# A helical minibinder against a CENP-V/GFA domain

The target, a CENP-V/GFA domain-containing protein from Botryosphaeriales: MSSDNLITYRGNCHCGQVKFTAALRDIRTYPIIRCNCSICTKNGYLLVYPKRENVKFISGEDSLSDYLFATKTKPHRFCRNCGTSILIDFEKADVEALRSIFAVNLRTFVDIEDVMNELQFRDVDGKSKCNPPYQVPF

The starting 75-residue minibinder: GLLSSVTAKALMAAETEEEFRRLARQMAEALRRIIESGDPSELSPRMRDELIILRQYIAQEGGEEFVDDFRSALQ

In silico complex, binder last:
Amino acid sequence: MSSDNLITYRGNCHCGQVKFTAALRDIRTYPIIRCNCSICTKNGYLLVYPKRENVKFISGEDSLSDYLFATKTKPHRFCRNCGTSILIDFEKADVEALRSIFAVNLRTFVDIEDVMNELQFRDVDGKSKCNPPYQVPF
Amino acid sequence: GLLSSVTAKALMAAETEEEFRRLARQMAEALRRIIESGDPSELSPRMRDELIILRQYIAQEGGEEFVDDFRSALQ
Repeated sequence: MSSDNLITYRGNCHCGQVKFTAALRDIRTYPIIRCNCSICTKNGYLLVYPKRENVKFISGEDSLSDYLFATKTKPHRFCRNCGTSILIDFEKADVEALRSIFAVNLRTFVDIEDVMNELQFRDVDGKSKCNPPYQVPF
Repeated sequence: GLLSSVTAKALMAAETEEEFRRLARQMAEALRRIIESGDPSELSPRMRDELIILRQYIAQEGGEEFVDDFRSALQ
């Protein structure tokens, strides 16, 4: 809602070149998004949405590469060395409200595996809502 | 329109729960008017995807009842 009650979470890619912080309300107090669409499934996304101003790269922002697909309007940023998926950037969204947030991969947070069973998840059926539907490339 | 409205910008800057809920309701109402007054086939797939994401953000920030309003407007 506002900047009140924010917790600063540290995150990193596996090789450590990308290090960042994300300030969010306590992630145990709201459902984490778990989408079944192809890209979220393949990248293992568990998504939280900090404001852009509340994400700070400590190091390695220049180690990120962009993956673009479909409309090519939502860069999926990942560490080009180790492949860890970090976030989705909405800077070019048509809906202006989205331009001020990221979708951040919760799996990149330090020690997240130790608290995974304390989190609530909301399953989102993105697969049935994909447009166009994902075509299996075989 | 909703995409460029001062309401959307103010929603993201809201500092109280009451202000956030008021602005989220205004945004949901504006979207509903756009859908109801225009051809539903003109709501692009890209815009639908973006509104779904906005719904997820609003739910994260404690606006669950307004998520249902967005869902109705997208039908």

Every structure and binding effect described here was computed rather than measured.

The site spanned strands, loops and short helices of the target, and the binder's third helix supplied most of the contacts. Binder I53, L54 and Y57 rested on a hydrophobic patch formed by target F90, L98 and I101. On either side, binder E50 hydrogen-bonded to the backbone of target D94 and V95, and binder Q60 to that of target Y49. Each round made swaps in the binder and was compared with the running best, initially the starting design.

## Helix 3 and the surface around target Y49

Round 1. Computed for Y57V/Q60E: much weaker binding to the target. No reliable pose emerged. Binder Y57 had lain against target I101, while Q60 had touched target Y30 and hydrogen-bonded to R25 and Y49. Valine has less reach than tyrosine, and glutamate cannot donate a hydrogen bond as an amide does, so either swap could have been responsible.

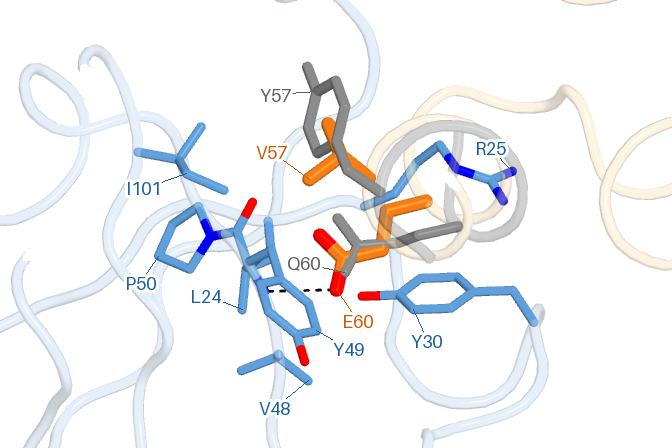
Q60E and Y57V near target R25, Y30, Y49 and I101, with old side chains in gray, new ones in orange and target residues in blue. These views use one predicted model apiece and draw its polar contacts as dashes; some don't hold up in repeat predictions, and the text doesn't count them.

Round 2. The M12W/Q56S/Q60K variant, modelled in complex with the target, was seemingly a far weaker binder. Its placement was again uncertain. The swaps put a bulky ring where methionine had met target A97, shortened the side chain lying on target I33 and Y49, and made position 60 positive. Their effects could not be separated.

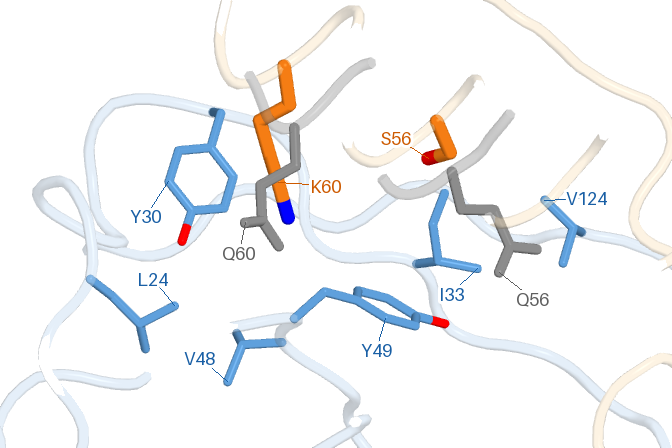
Q60K and Q56S near target Y30, I33, Y49 and V124.

Round 3. Under I52F, interaction with the target was predicted to be essentially unaffected. Isoleucine had touched only target K129, whereas the ring also reached V124, D125, G126 and C130. Binder E64, however, lost its salt bridge to target R122, which may have offset the broader contact. The swap was not kept.

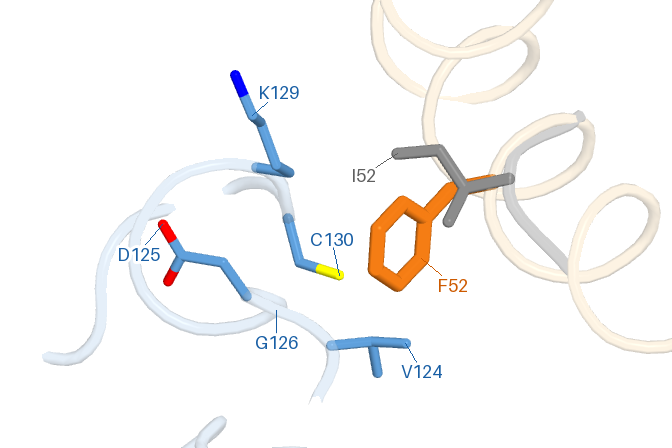
I52F beside target V124, D125, G126, K129 and C130.

Round 4. Binding was evaluated for I53V, which was predicted neither to help nor to hurt. Valine preserved the contacts with target F90 and L98 and also touched Y49. The patch apparently tolerated a slightly smaller branched side chain, but isoleucine stayed.

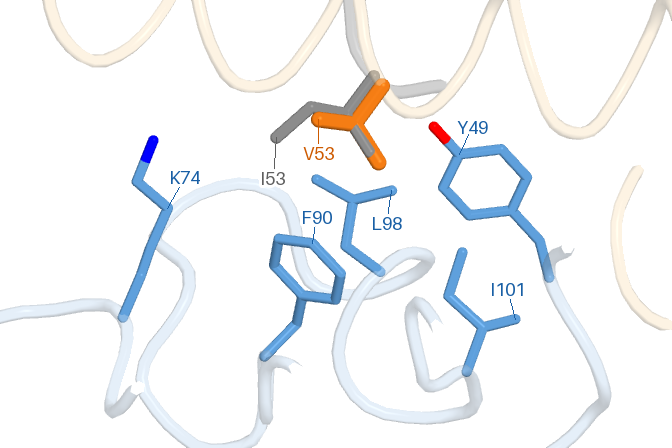
I53V among target Y49, F90, L98 and I101.

Round 5. Computed for S5L/Q60R: far weaker binding. The variant could not be placed with confidence. Binder S5 had only grazed target E96, so suspicion fell on position 60, where a long, charged arginine may have fitted poorly in place of the amide. The pair did not prove this.

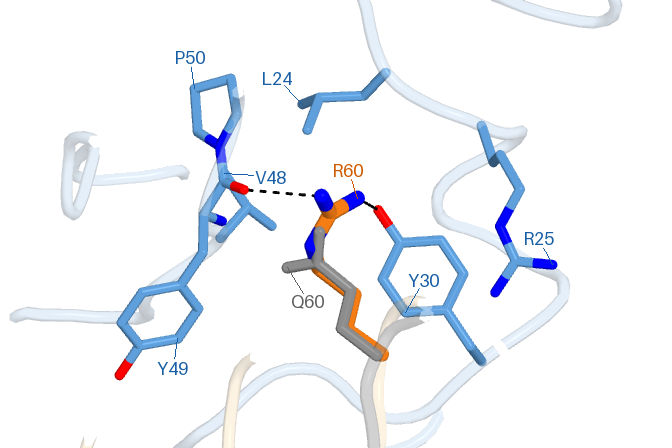
Q60R near target R25, Y30, V48 and Y49.

Round 6. Modelled with the target, the E61N variant was seemingly a stronger binder. Asparagine gave up the salt bridge to target R25 and made only faint contacts. Its neighbour Q60, however, gained hydrogen bonds to the backbone of target P31 and L47, and binder I53 reached target Y49. The shorter, neutral residue may have let the helix settle more closely. This became the running best.

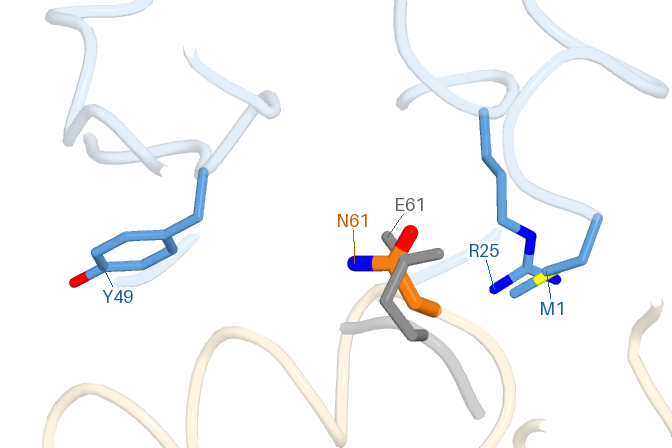
E61N near target M1, R25 and Y49.

## Helix 1 and the edge near target K129

Round 7. Under K9L/D49N/Q56N, interaction with the target was predicted to be favoured. Binder L9 traded a salt bridge with target E96 for packing against E96 and A97. Binder N49 met target C130 and hydrogen-bonded to the backbone of N131, while N56 added a hydrogen bond to target Y49. Binder E50 also gained a salt bridge with target K74. No swap could be credited alone, and all three entered the running best.

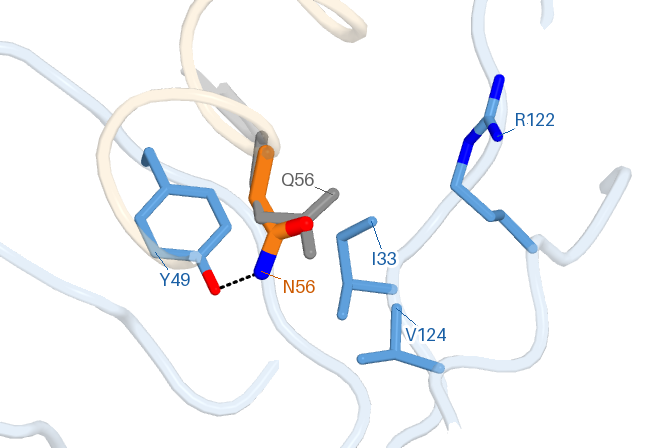
Q56N beside target I33, Y49, R122 and V124.

Round 8. Binding was evaluated for R48K, with no appreciable change predicted. Arginine had merely brushed target K129 and N131, and lysine made no lasting contact. Exchanging one peripheral positive residue for another seemed to matter little, and R48 remained.

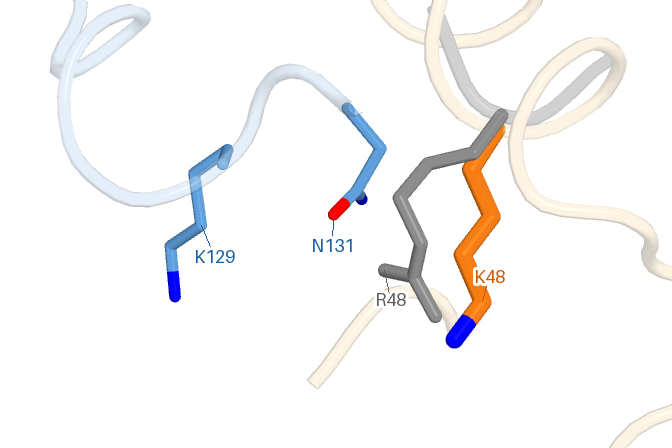
R48K near target K129 and N131.

Round 9. Computed for A14G/R48H: much weaker binding. Histidine gained a hydrogen bond to the backbone of target K129, and glycine kept alanine's backbone bond to target M1. Yet binder L9 left target E96 and A97, and the backbone of binder M12 lost target K51. A flexible glycine just after helix 1 may have loosened that helix, though histidine was not ruled out.

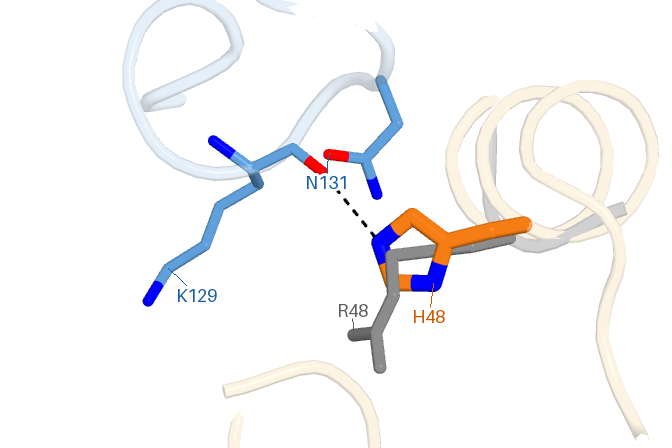
R48H near target K129 and N131.

## Polar contacts and the outlying helices

Round 10. The modelled E50K/Y57Q/Q60S variant was seemingly a far weaker binder. It had no dependable pose. Lysine reversed the charge facing target K74, glutamine removed the ring from target I101, and serine was probably too short for the backbone bonds that Q60 had made. Any of these could have undermined the interface.

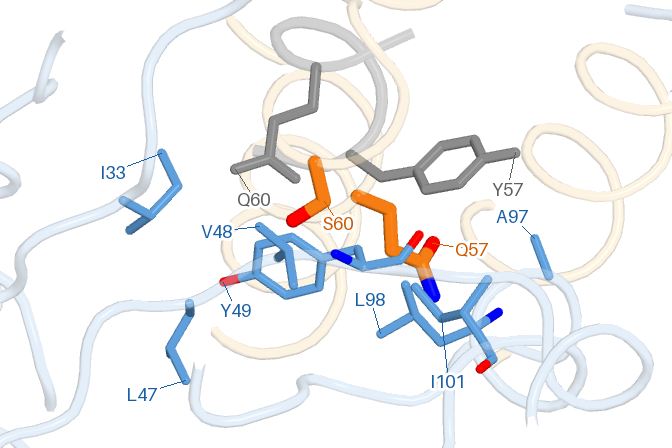
Q60S and Y57Q, with the variant laid onto the earlier design's pose, near target L47, Y49, L98 and I101.

Round 11. Under M12W alone, interaction was predicted to be strongly disfavoured. Methionine had nestled against target A97, with its backbone bonded to target K51. Tryptophan held neither contact, suggesting that a rigid double ring could not fit where a slender, flexible chain had.

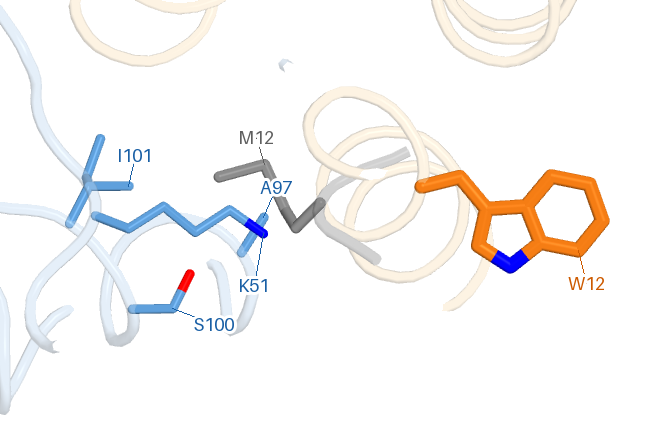
M12W near target K51, A97, S100 and I101.

Round 12. Binding was evaluated for R71D, which was predicted to help. Neither residue made a persistent contact with the target. Binder E64 gained packing on target R122, although binder R55 also came near that like charge. A more negative helix 4 may have suited the nearby basic residues of the target, but the contacts offered no clear explanation. D71 joined the running best.

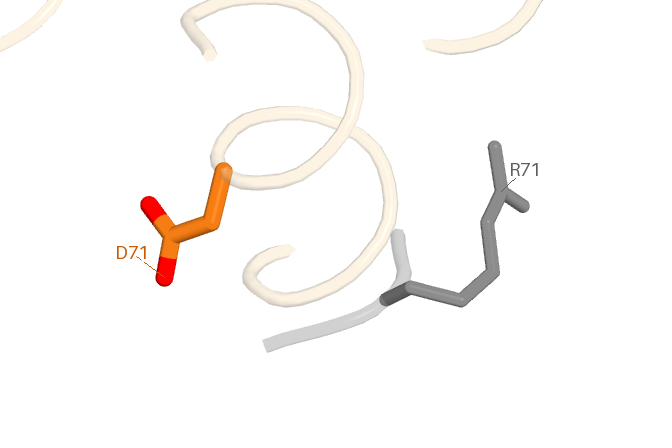
R71D, with the old binder laid onto the new pose and no target residue close enough to be drawn.

Round 13. Computed for A8Y/I53V/N56D: far weaker binding. Tyrosine reached target V95 and A97, valine stayed on the hydrophobic patch, and aspartate kept the hydrogen bond to target Y49. However, binder L9 lost target E96, N49 lost target C130, and E50 lost its salt bridge. Since I53V had been tolerated earlier, crowding at position 8 or a partly buried charge at 56 seemed likelier causes.

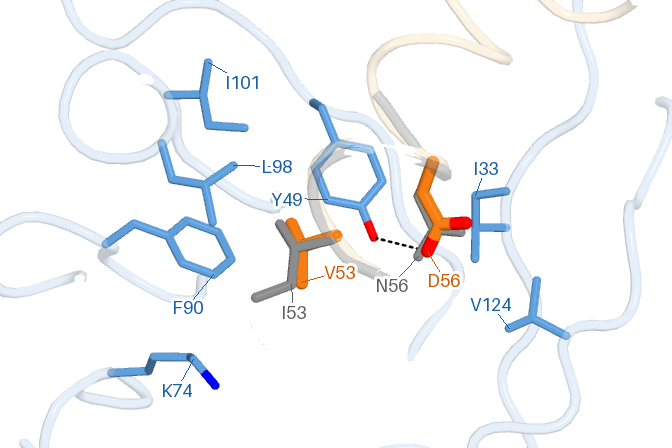
I53V and N56D near target I33, Y49, K74, F90 and L98.

Round 14. In the modelled complex, the A14Q/E15K/E50N variant was seemingly a much weaker binder. The pose shifted, and binder positions 14 and 15 lost their backbone pairing with target M1 and S2. Asparagine at 50 still met target D94, V95 and L98, but lacked the salt bridge to K74. Two separate attachments had been disturbed, so neither could be blamed alone.

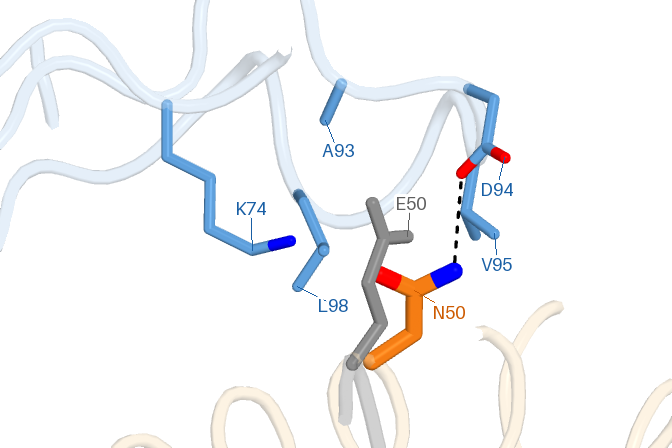
E50N beside target K74, A93, D94, V95 and L98.

## The flank along target V124 and the rim

Round 15. Under E42Q/I52F, interaction was predicted to be largely unaffected. Position 42 stayed clear of the target. The ring covered the same stretch as in round 3 and added target C35, while binder N56 touched target V124 but lost its hydrogen bond to Y49. Gains and losses may have cancelled, and neither swap was kept.

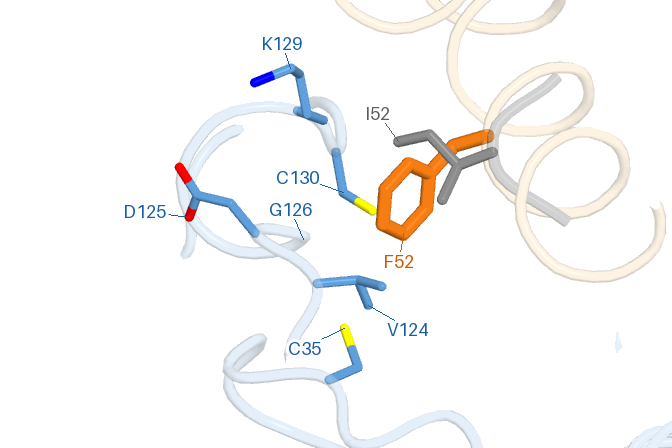
I52F beside target C35, V124, G126, K129 and C130.

Round 16. Binding was evaluated for I52F/A59L, which was predicted to help. F52 made the same contacts as in round 15. Where alanine had scarcely reached the target, L59 lay against target I33 and R122, and binder L74 also came to rest on target K129. Two turns apart, the larger side chains plausibly extended one nonpolar face of the helix. I52F had brought no clear gain before, but A59L was never tried alone, so the credit went to the pair, which entered the running best.

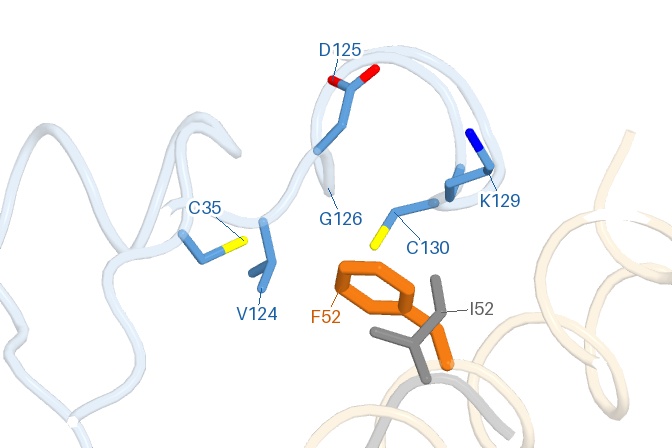
I52F against target C35, V124, D125, G126, K129 and C130.

Round 17. Computed for E17D: practically unaltered binding. Glutamate had skimmed target M1, whereas aspartate formed a salt bridge with target R25. Such ion pairs often add little at a solvent-exposed rim, and E17 was retained.

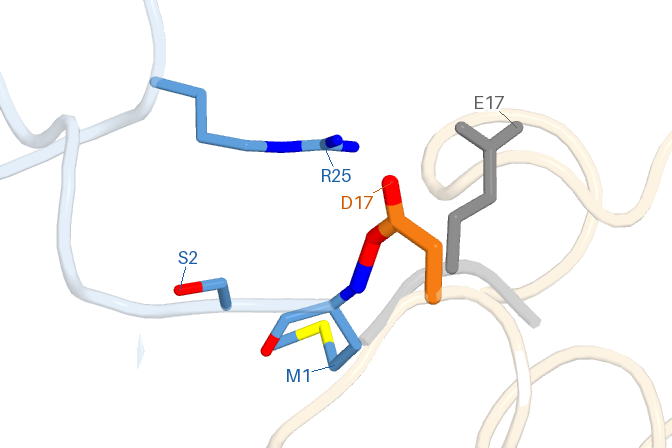
E17D near target M1, S2 and R25.

Round 18. The A13R/E17D/P45R variant, as modelled, was seemingly a far weaker binder. R13 made no stable contact, D17 only grazed target M1, and R45 touched target N131 as proline had. Binder F52 lost target C35, but these modest changes did not explain so large a setback. Added positive charge or the loss of proline at the start of helix 3 may have contributed.

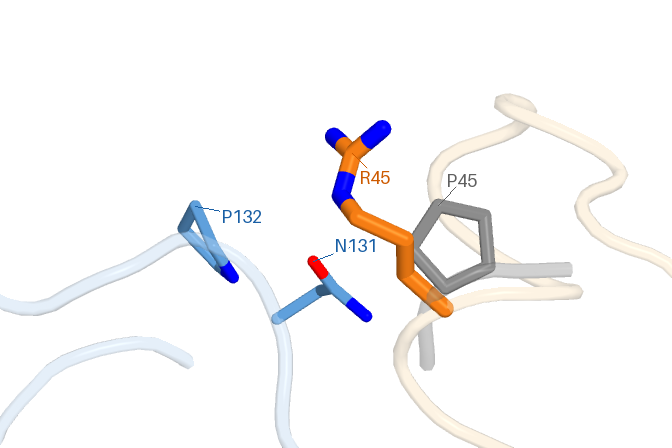
P45R near target N131 and P132.

Round 19. Under N56F, interaction was predicted to be strongly disfavoured. The ring met the same target residues as asparagine, namely I33, Y49 and V124. Elsewhere, binder M12 lost target I101, P45 lost target N131, and E15 lost its backbone bond to target S2. Extra bulk in the middle of the interface may have pried its edges loose.

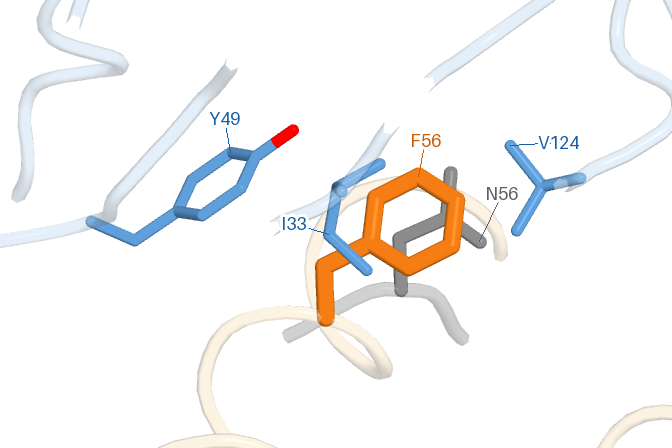
N56F among target I33, Y49 and V124.

## The assembled complex

The best design overall came from round 16 and carried K9L/D49N/I52F/Q56N/A59L/E61N/R71D. It was predicted to bind far better than the starting design, with a confidently modelled interface.

Its sequence: GLLSSVTALALMAAETEEEFRRLARQMAEALRRIIESGDPSELSPRMRNELFILRNYILQNGGEEFVDDFDSALQ

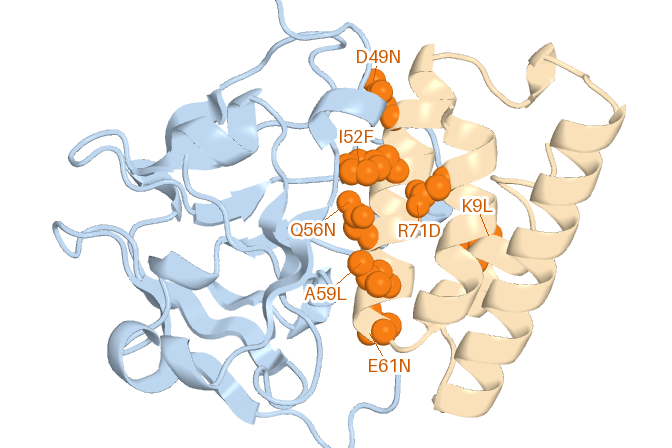
The whole final complex, with the target in pale blue, the binder in pale orange and side chains that differ from the start as orange spheres.

## What the target asked of a binder

The predictions favoured an interface carried by helix 3, with hydrophobic residues at binder positions 53, 54 and 57 covering target F90, L98 and I101. At one end of this patch, binder E50 engaged target K74 and the backbone of D94 and V95. At the other, binder Q60 bonded to the backbone of target P31, L47 and Y49. Every variant that replaced E50, Y57 or Q60 fared much worse, although each carried other swaps too.

Around this core, the predictions favoured F52 together with L59 along target C35, V124, I33 and R122, and small neutral amides at binder positions 49, 56 and 61. On helix 1 they favoured flexible or aliphatic side chains, M12 and L9, near target A97. Aspartate was preferred to arginine at binder position 71, away from direct contact.

The clearest things to avoid were large rings at binder positions 12 and 56. Changes to the loop at binder positions 14 and 15, which paired with the target's N-terminus, also looked risky. An extra salt bridge or broader packing did not necessarily improve predicted binding, and was best judged by what happened to the rest of the interface.